# A minibinder on the helical face of D-alanine--poly(phosphoribitol) ligase subunit 2

The surface covered by the binder in this study was a stretch of short helices and connecting loops, with a mixture of nonpolar, hydroxyl-bearing and acidic side chains. It belonged to D-alanine--poly(phosphoribitol) ligase subunit 2 from Pseudonocardia, and the binder was a helical protein of 85 residues.

Target sequence: MNHVGAPSESVEARVRGIVEDLLTVSVVSVDVDLVDTGLLDSLALVTIIGGMEDEFGCELPLEEFDPSDFRTITGIAAFVQRVGVAEALPSAAADA

Starting binder: ERIERYIEEVKEILEDRGFEDMEEFIDRFQEMLMRLFERKARRDERDDERRLRNMERLFKRAKRMDPDKTADFLISLLEFFAKNQ

All structures were computer models, and effects on binding were predicted from them rather than measured. Each trial made one or more swaps in the best binder so far, called the template, and was judged against it.

## First approaches to the target face

Trial 1 made F73L in the binder's fourth helix. The starting design could not be placed reliably on the target, so F73 had no assignable partners. The swap was predicted to be deleterious and was dropped. The variant's placement was also uncertain, leaving no contacts to explain the result.

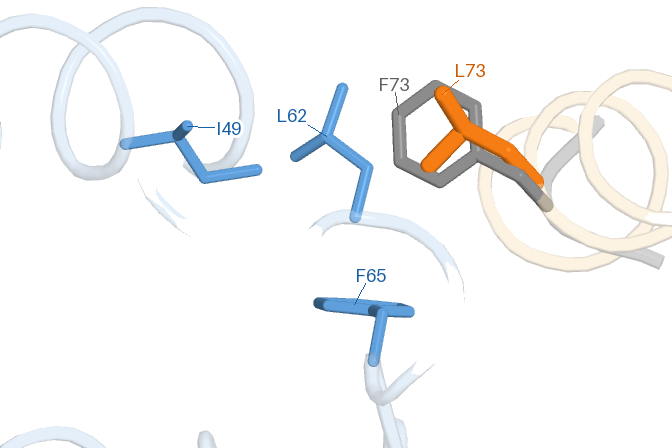
F73L near target I49, L62 and F65, with the old side chain in gray, the new one in orange and target residues in blue. In every panel, a dashed line is a polar contact in that particular model; a bond that most other predictions lack is treated as absent in the text.

Trial 2 made R51N in the third helix, where the arginine likewise had no defined partners. The variant was expected to be a stronger binder and became the template. It now adopted a defined position, with N51 grazing target T47. So faint a contact suggested that removing the long, charged arginine may have mattered as much as adding the amide.

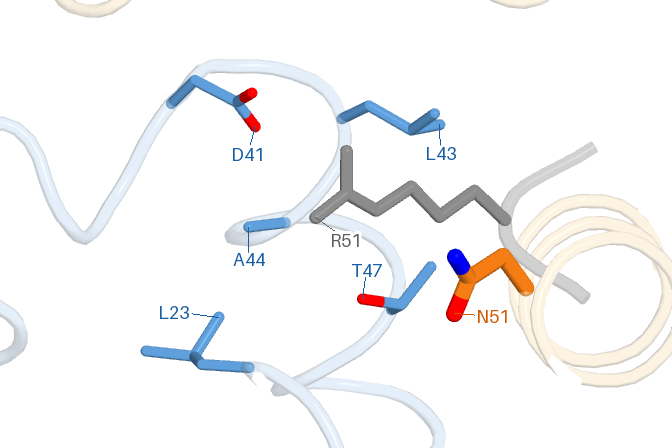
R51N beside target D41, L43 and T47.

## Between target S42 and P67

Trial 3 combined R61E+A62L+S76K+L77F. Binder R61 had formed salt bridges with target E53 and E59 and a hydrogen bond to the backbone of target L60, while A62 had no regular partner. S76 had rested against target F65 and P67, and L77 against target L45 and V46. The set was predicted to be beneficial and was carried forward.

The binder's new L62 met the target's L62, K76 hydrogen-bonded to the backbone of target F65, and F77 spread over target S42, L45 and V46. E61 sat uncomfortably near target E53 and E59, although binder R57 now paired with the former. Better packing and the new bonds plausibly outweighed this repulsion, but no single swap could be credited.

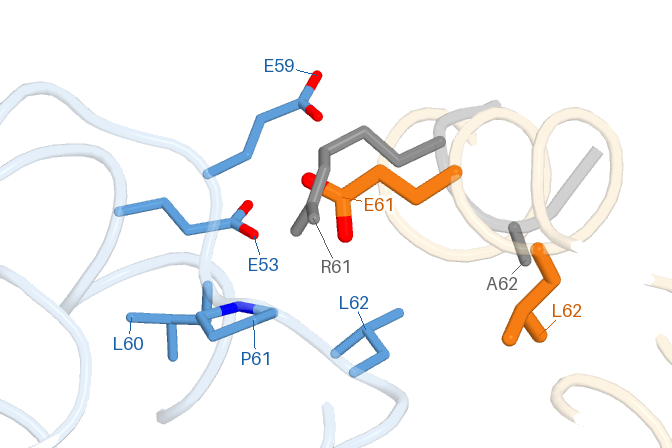
R61E and A62L facing target E53, E59 and L62.

Trial 4 made F37D+N51I+F80M+F81T. F37 had touched target S42 and L43, and N51 had lain against target L43 while hydrogen-bonding to target T47. F80 had covered target V35, L40, D41, L45 and P67, and F81 had met target S42. A weaker binder was expected, so the template stayed. D37 had no lasting contact, I51 could not supply the hydrogen bond, and M80 no longer reached target L40 or D41. Any of these losses could have contributed.

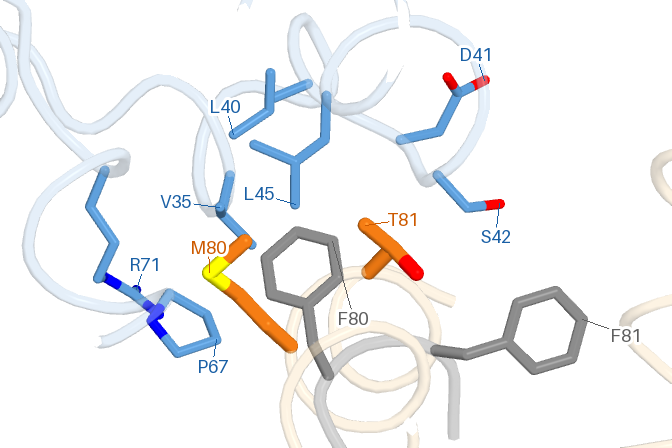
F80M and F81T among target V35, L40, D41, S42, L45 and P67.

In trial 5, Y6F removed a hydroxyl from a first-helix residue that did not engage the target. The swap was predicted to be neutral and was not kept. F6 also stayed out of the interface, and the loss of contact between binder F37 and target S42 apparently mattered little.

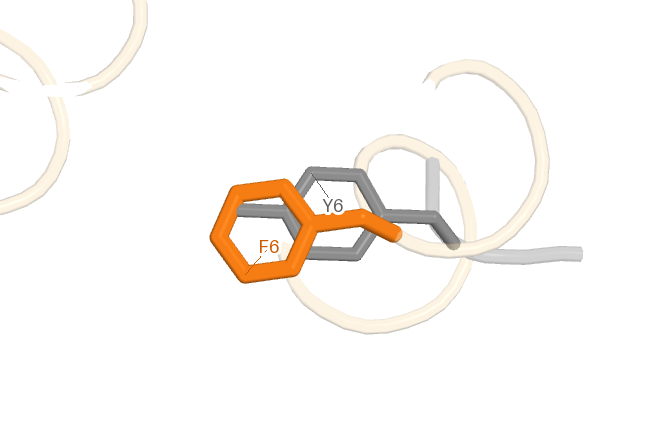
Y6F, with no target residue near enough to draw.

Trial 6 introduced F37T+R50S+L58M+M65R. F37 had lain on target S42 and L43, R50 on target L22, L58 on target V46 and L62, and M65 on target L62 and E63. The combination was predicted to be strongly deleterious. The binder no longer had a reliable placement, perhaps because packing was disturbed at several separate points at once.

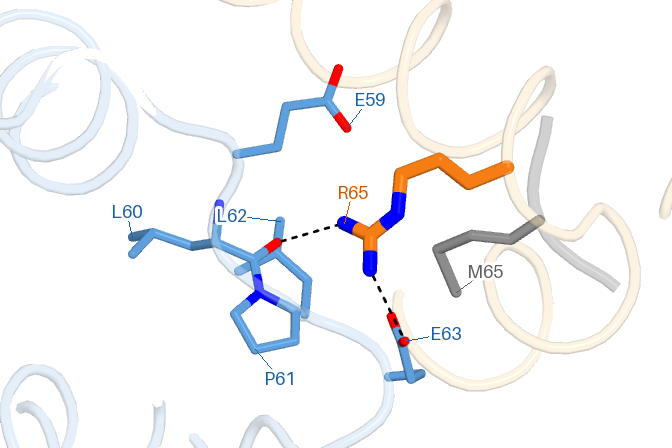
M65R near target P61, L62 and E63.

Trial 7 isolated F81T, replacing the ring that leaned on target S42. Predicted binding was essentially unchanged, and the template kept F81. Threonine preserved the contact and added a hydrogen bond to the serine, so a small polar residue seemed an adequate substitute. The penalty in trial 4 therefore probably involved the other swaps.

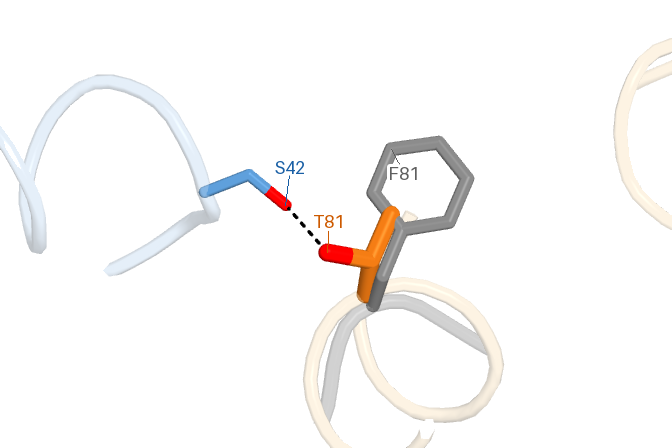
F81T next to target S42.

Trial 8 made F37I+N51Y+F81S+N84I. F37 had contacted target S42 and L43, N51 target L43 and T47, and F81 target S42, while N84 only brushed target V35, L40 and D41. The variant was expected to bind more weakly. I37 lost touch with the target, Y51 lay on target L43 and V46 without the hydrogen bond to T47, S81 scarcely reached target S42, and I84 met target D41. Binder K40 also lost its salt bridge to that aspartate. The added packing apparently did not repay these losses.

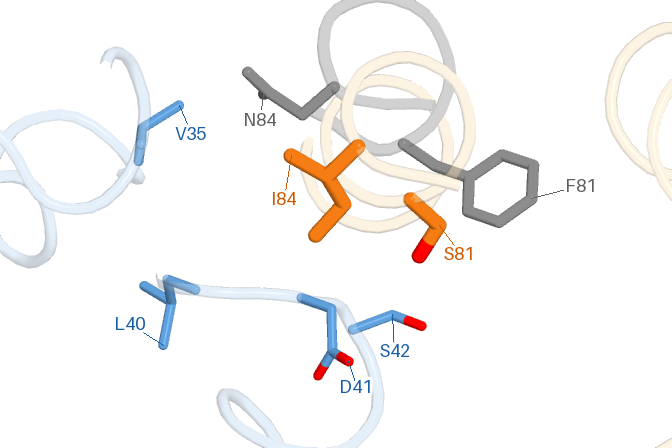
N84I and F81S near target V35, L40, D41 and S42.

Trial 9 tried N51Y+R53K+L62K+M65Y. N51 had engaged target L43 and T47, and R53 had skimmed target D54. Binder L62 and M65 had both covered target L62, with M65 also reaching target E63. A much weaker binder was expected. The binder shifted, Y51 again lay on target L43 and V46, and K53 and Y65 had no stable partners. K62 paired with target E53 while binder R57 lost that pairing, and binder L58 left target L62. Uncovering this target leucine was a likely cost, even with a new salt bridge from binder K69 to target E63.

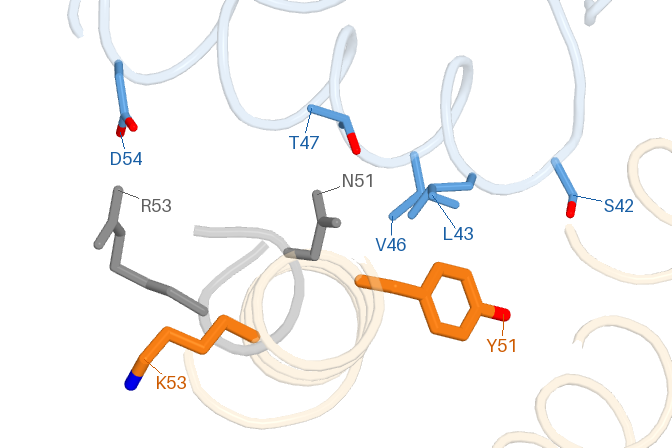
N51Y and R53K with target L43, V46, T47 and D54.

Trial 10 made F37N+F73K+K76V+F77N. F37 had covered target S42 and L43, F73 target L62 and F65, and F77 target S42, L45 and V46. K76 had bonded to the backbone of target F65 and touched target P67. These swaps were predicted to be highly deleterious, and no dependable arrangement of the complex emerged. Polar side chains were presumably poor replacements for aromatic rings over such a largely nonpolar surface. The design from trial 3 remained the template.

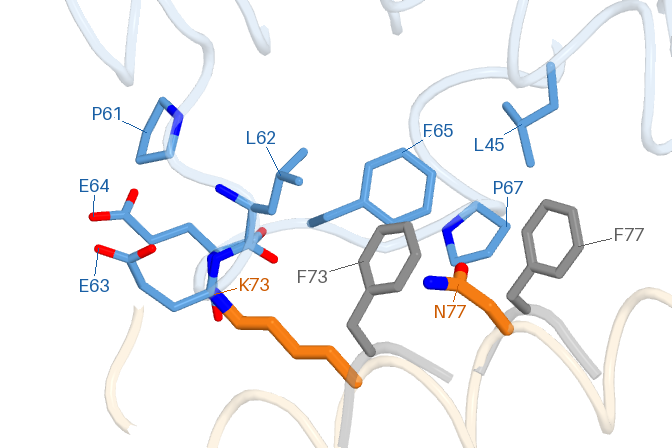
F73K and F77N, with the variant laid onto the earlier design's pose, near target L45, L62 and F65.

## Binder loops and the interface margins

Trial 11 reversed a charge with D21K, at a binder loop residue that had no steady contact with the target. The swap was predicted to be beneficial and entered the template. K21 found no partner either, but the binder moved: its L33 reached target V46, its R50 paired with target D21, and its D47 came near that same acid. Some packing on target L22, S42 and L43 was lost. A more positive binder may have suited this acidic target, although contacts at the swapped position offered no explanation.

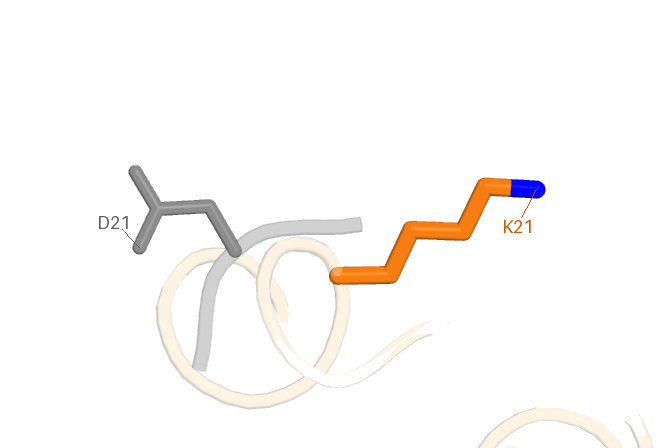
D21K, with the old binder laid onto the new pose and no target residue close enough to draw.

Trial 12 made R42A, trimming a loop arginine that hydrogen-bonded to target T24. The prediction was for a weaker binder, and R42 was retained. Alanine made no contact, and binder N54 and F80 lost their packing on target D54 and R71, respectively. The long side chain had probably helped to tether this edge.

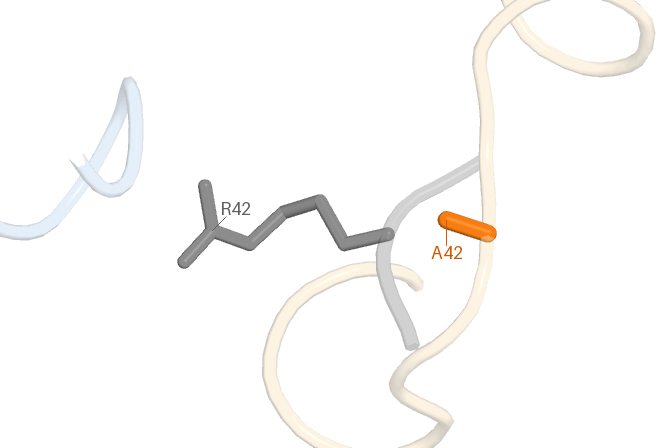
R42A, with the old binder laid onto the new pose and no target residue within drawing range.

Trial 13 tested F81M, where the ring now lay against target D41, S42 and L45. This was predicted to be neutral and was set aside. Methionine touched only target S42, while contacts elsewhere were both gained and lost. As with threonine, the position appeared not to require an aromatic ring.

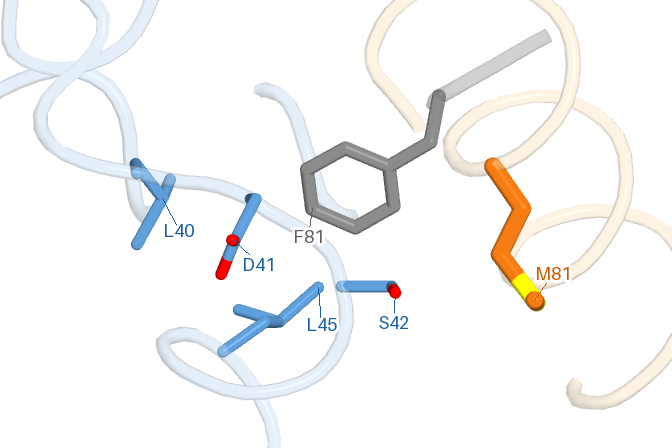
F81M beside target L40, D41, S42 and L45.

## Around target E53, E59 and the adjoining loop

Trial 14 combined D47R+M55I+E61R+K69D. Binder D47 had sat near the like charge of target D21, and E61 near those of target E53 and E59. M55 had touched target V46, and K69 target E63. The variant was expected to be a stronger binder and became the template.

R47 hydrogen-bonded to target T24, and I55 rested on target L43. The restored R61 regained its salt bridges to target E53 and E59 and its bond to the backbone of target L60, while binder R57 added a bridge to target D54. Relief of charge repulsion was a likely source of the gain, though D69 introduced a new like-charge pairing with target E63. Much as R61E may have done in trial 3, K69D could have been an unhelpful passenger in a favorable set.

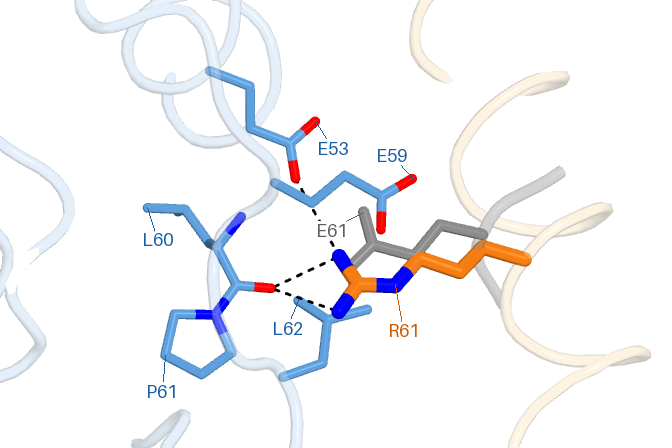
E61R facing target E53, E59, L60 and L62.

Trial 15 made R47V+R50M+R57L+K76L. R47 had bonded to target T24, and R50 had touched target L22. R57 had engaged target E53, D54 and the G50 backbone, and K76 had held the backbone of target F65 while lying along target D66 and P67. The predicted effect was severely deleterious. V47 and M50 both touched target L22, and L76 touched target F65, but L57 had no partner. Nonpolar contact seemed unable to replace the lost hydrogen bonds and salt bridges.

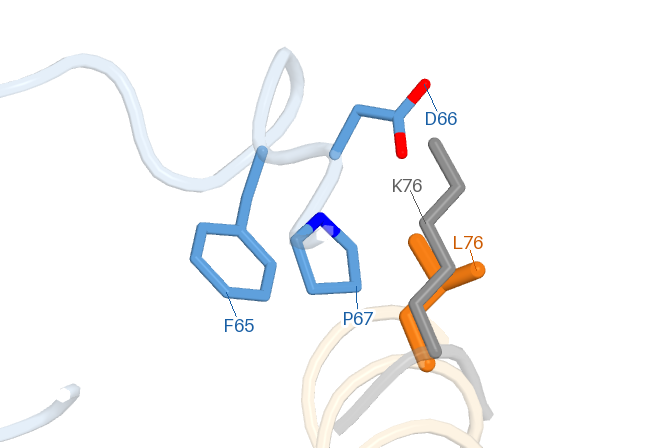
K76L against target F65, D66 and P67.

Trial 16 made D72R at a fourth-helix position with no regular target partner. It was predicted to be deleterious. R72 gained no contact, while binder L33 slipped from target S42 and binder K76 from target D66. The cause was unclear, but adding positive charge was evidently not favored everywhere.

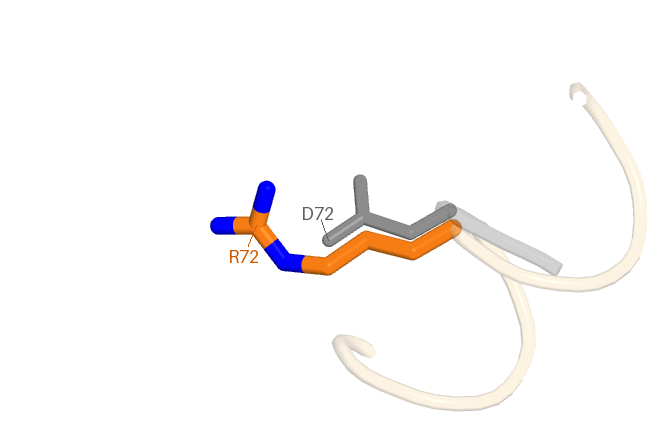
D72R, with no target residue near enough to show.

Trial 17 introduced L36M+K40I+N51K+R61V. L36 had lightly brushed target S42 and L43, and K40 had paired with target D41 and touched target L43. N51 had bonded to target T47, and R61 had engaged target E53, E59, L60 and L62. The variant was expected to be a far weaker binder and could not be placed with confidence. Removing polar anchors on both sides of the nonpolar patch was a plausible cause, though the swaps could not be separated.

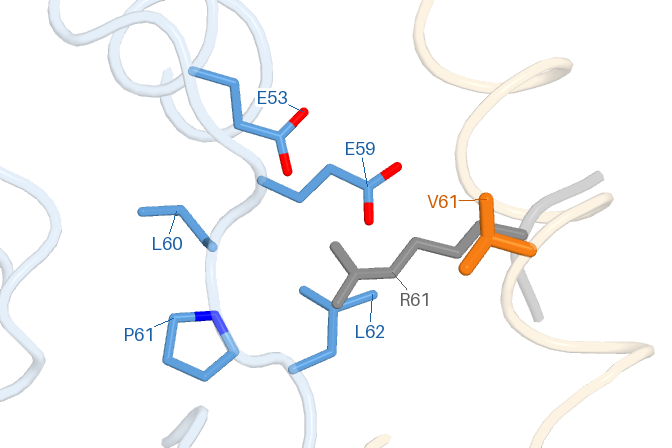
R61V, with the variant laid onto the earlier design's pose, near target E53, E59, L60 and L62.

## The interface as a whole

The best design was the template from trial 14. It had a confidently modelled interface and was expected to be a far stronger binder than the start. It carried D21K+D47R+R51N+M55I+A62L+K69D+S76K+L77F, with position 61 returned to arginine.

Final binder: ERIERYIEEVKEILEDRGFEKMEEFIDRFQEMLMRLFERKARRDERRDERNLRNIERLFKRLKRMDPDDTADFLIKFLEFFAKNQ

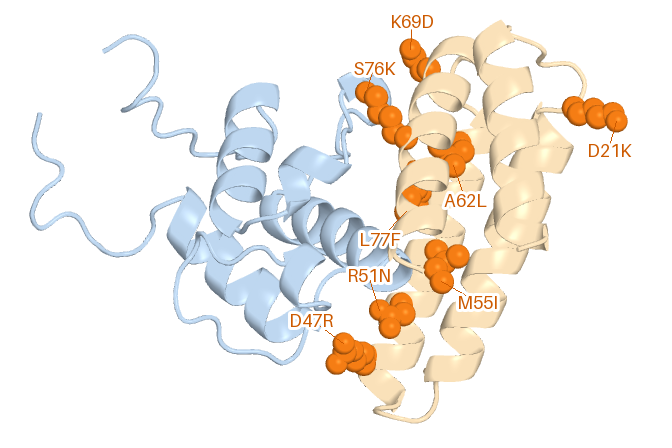
The final complex, with the target in pale blue, the binder in pale orange and side chains that differ from the start as orange spheres.

The predictions favored a binder that covered the target's nonpolar center with large hydrophobic side chains. Binder F37 and I55 lay on target L43, L58 and F77 on target V46, M65 and F73 on target L62, and F80 across target V35, L40, L45 and P67.

Around that center, they favored long basic side chains facing acids, with binder K40 at target D41 and binder R53, R57 and R61 along target E53, D54 and E59. Hydrogen-bonding side chains completed the rim: binder N51 at target T47, K76 at the backbone of target F65, and an arginine near target T24. Single swaps supported lysine over aspartate at binder position 21, asparagine over arginine at 51, and keeping R42, D72 and F73, while position 81 tolerated threonine or methionine. The other preferences rested on grouped swaps and modelled contacts and were less certain.

The predictions disfavored sets of swaps that put polar or charged residues over the nonpolar center, and sets that replaced the rim's salt bridges and hydrogen bonds with hydrophobic side chains.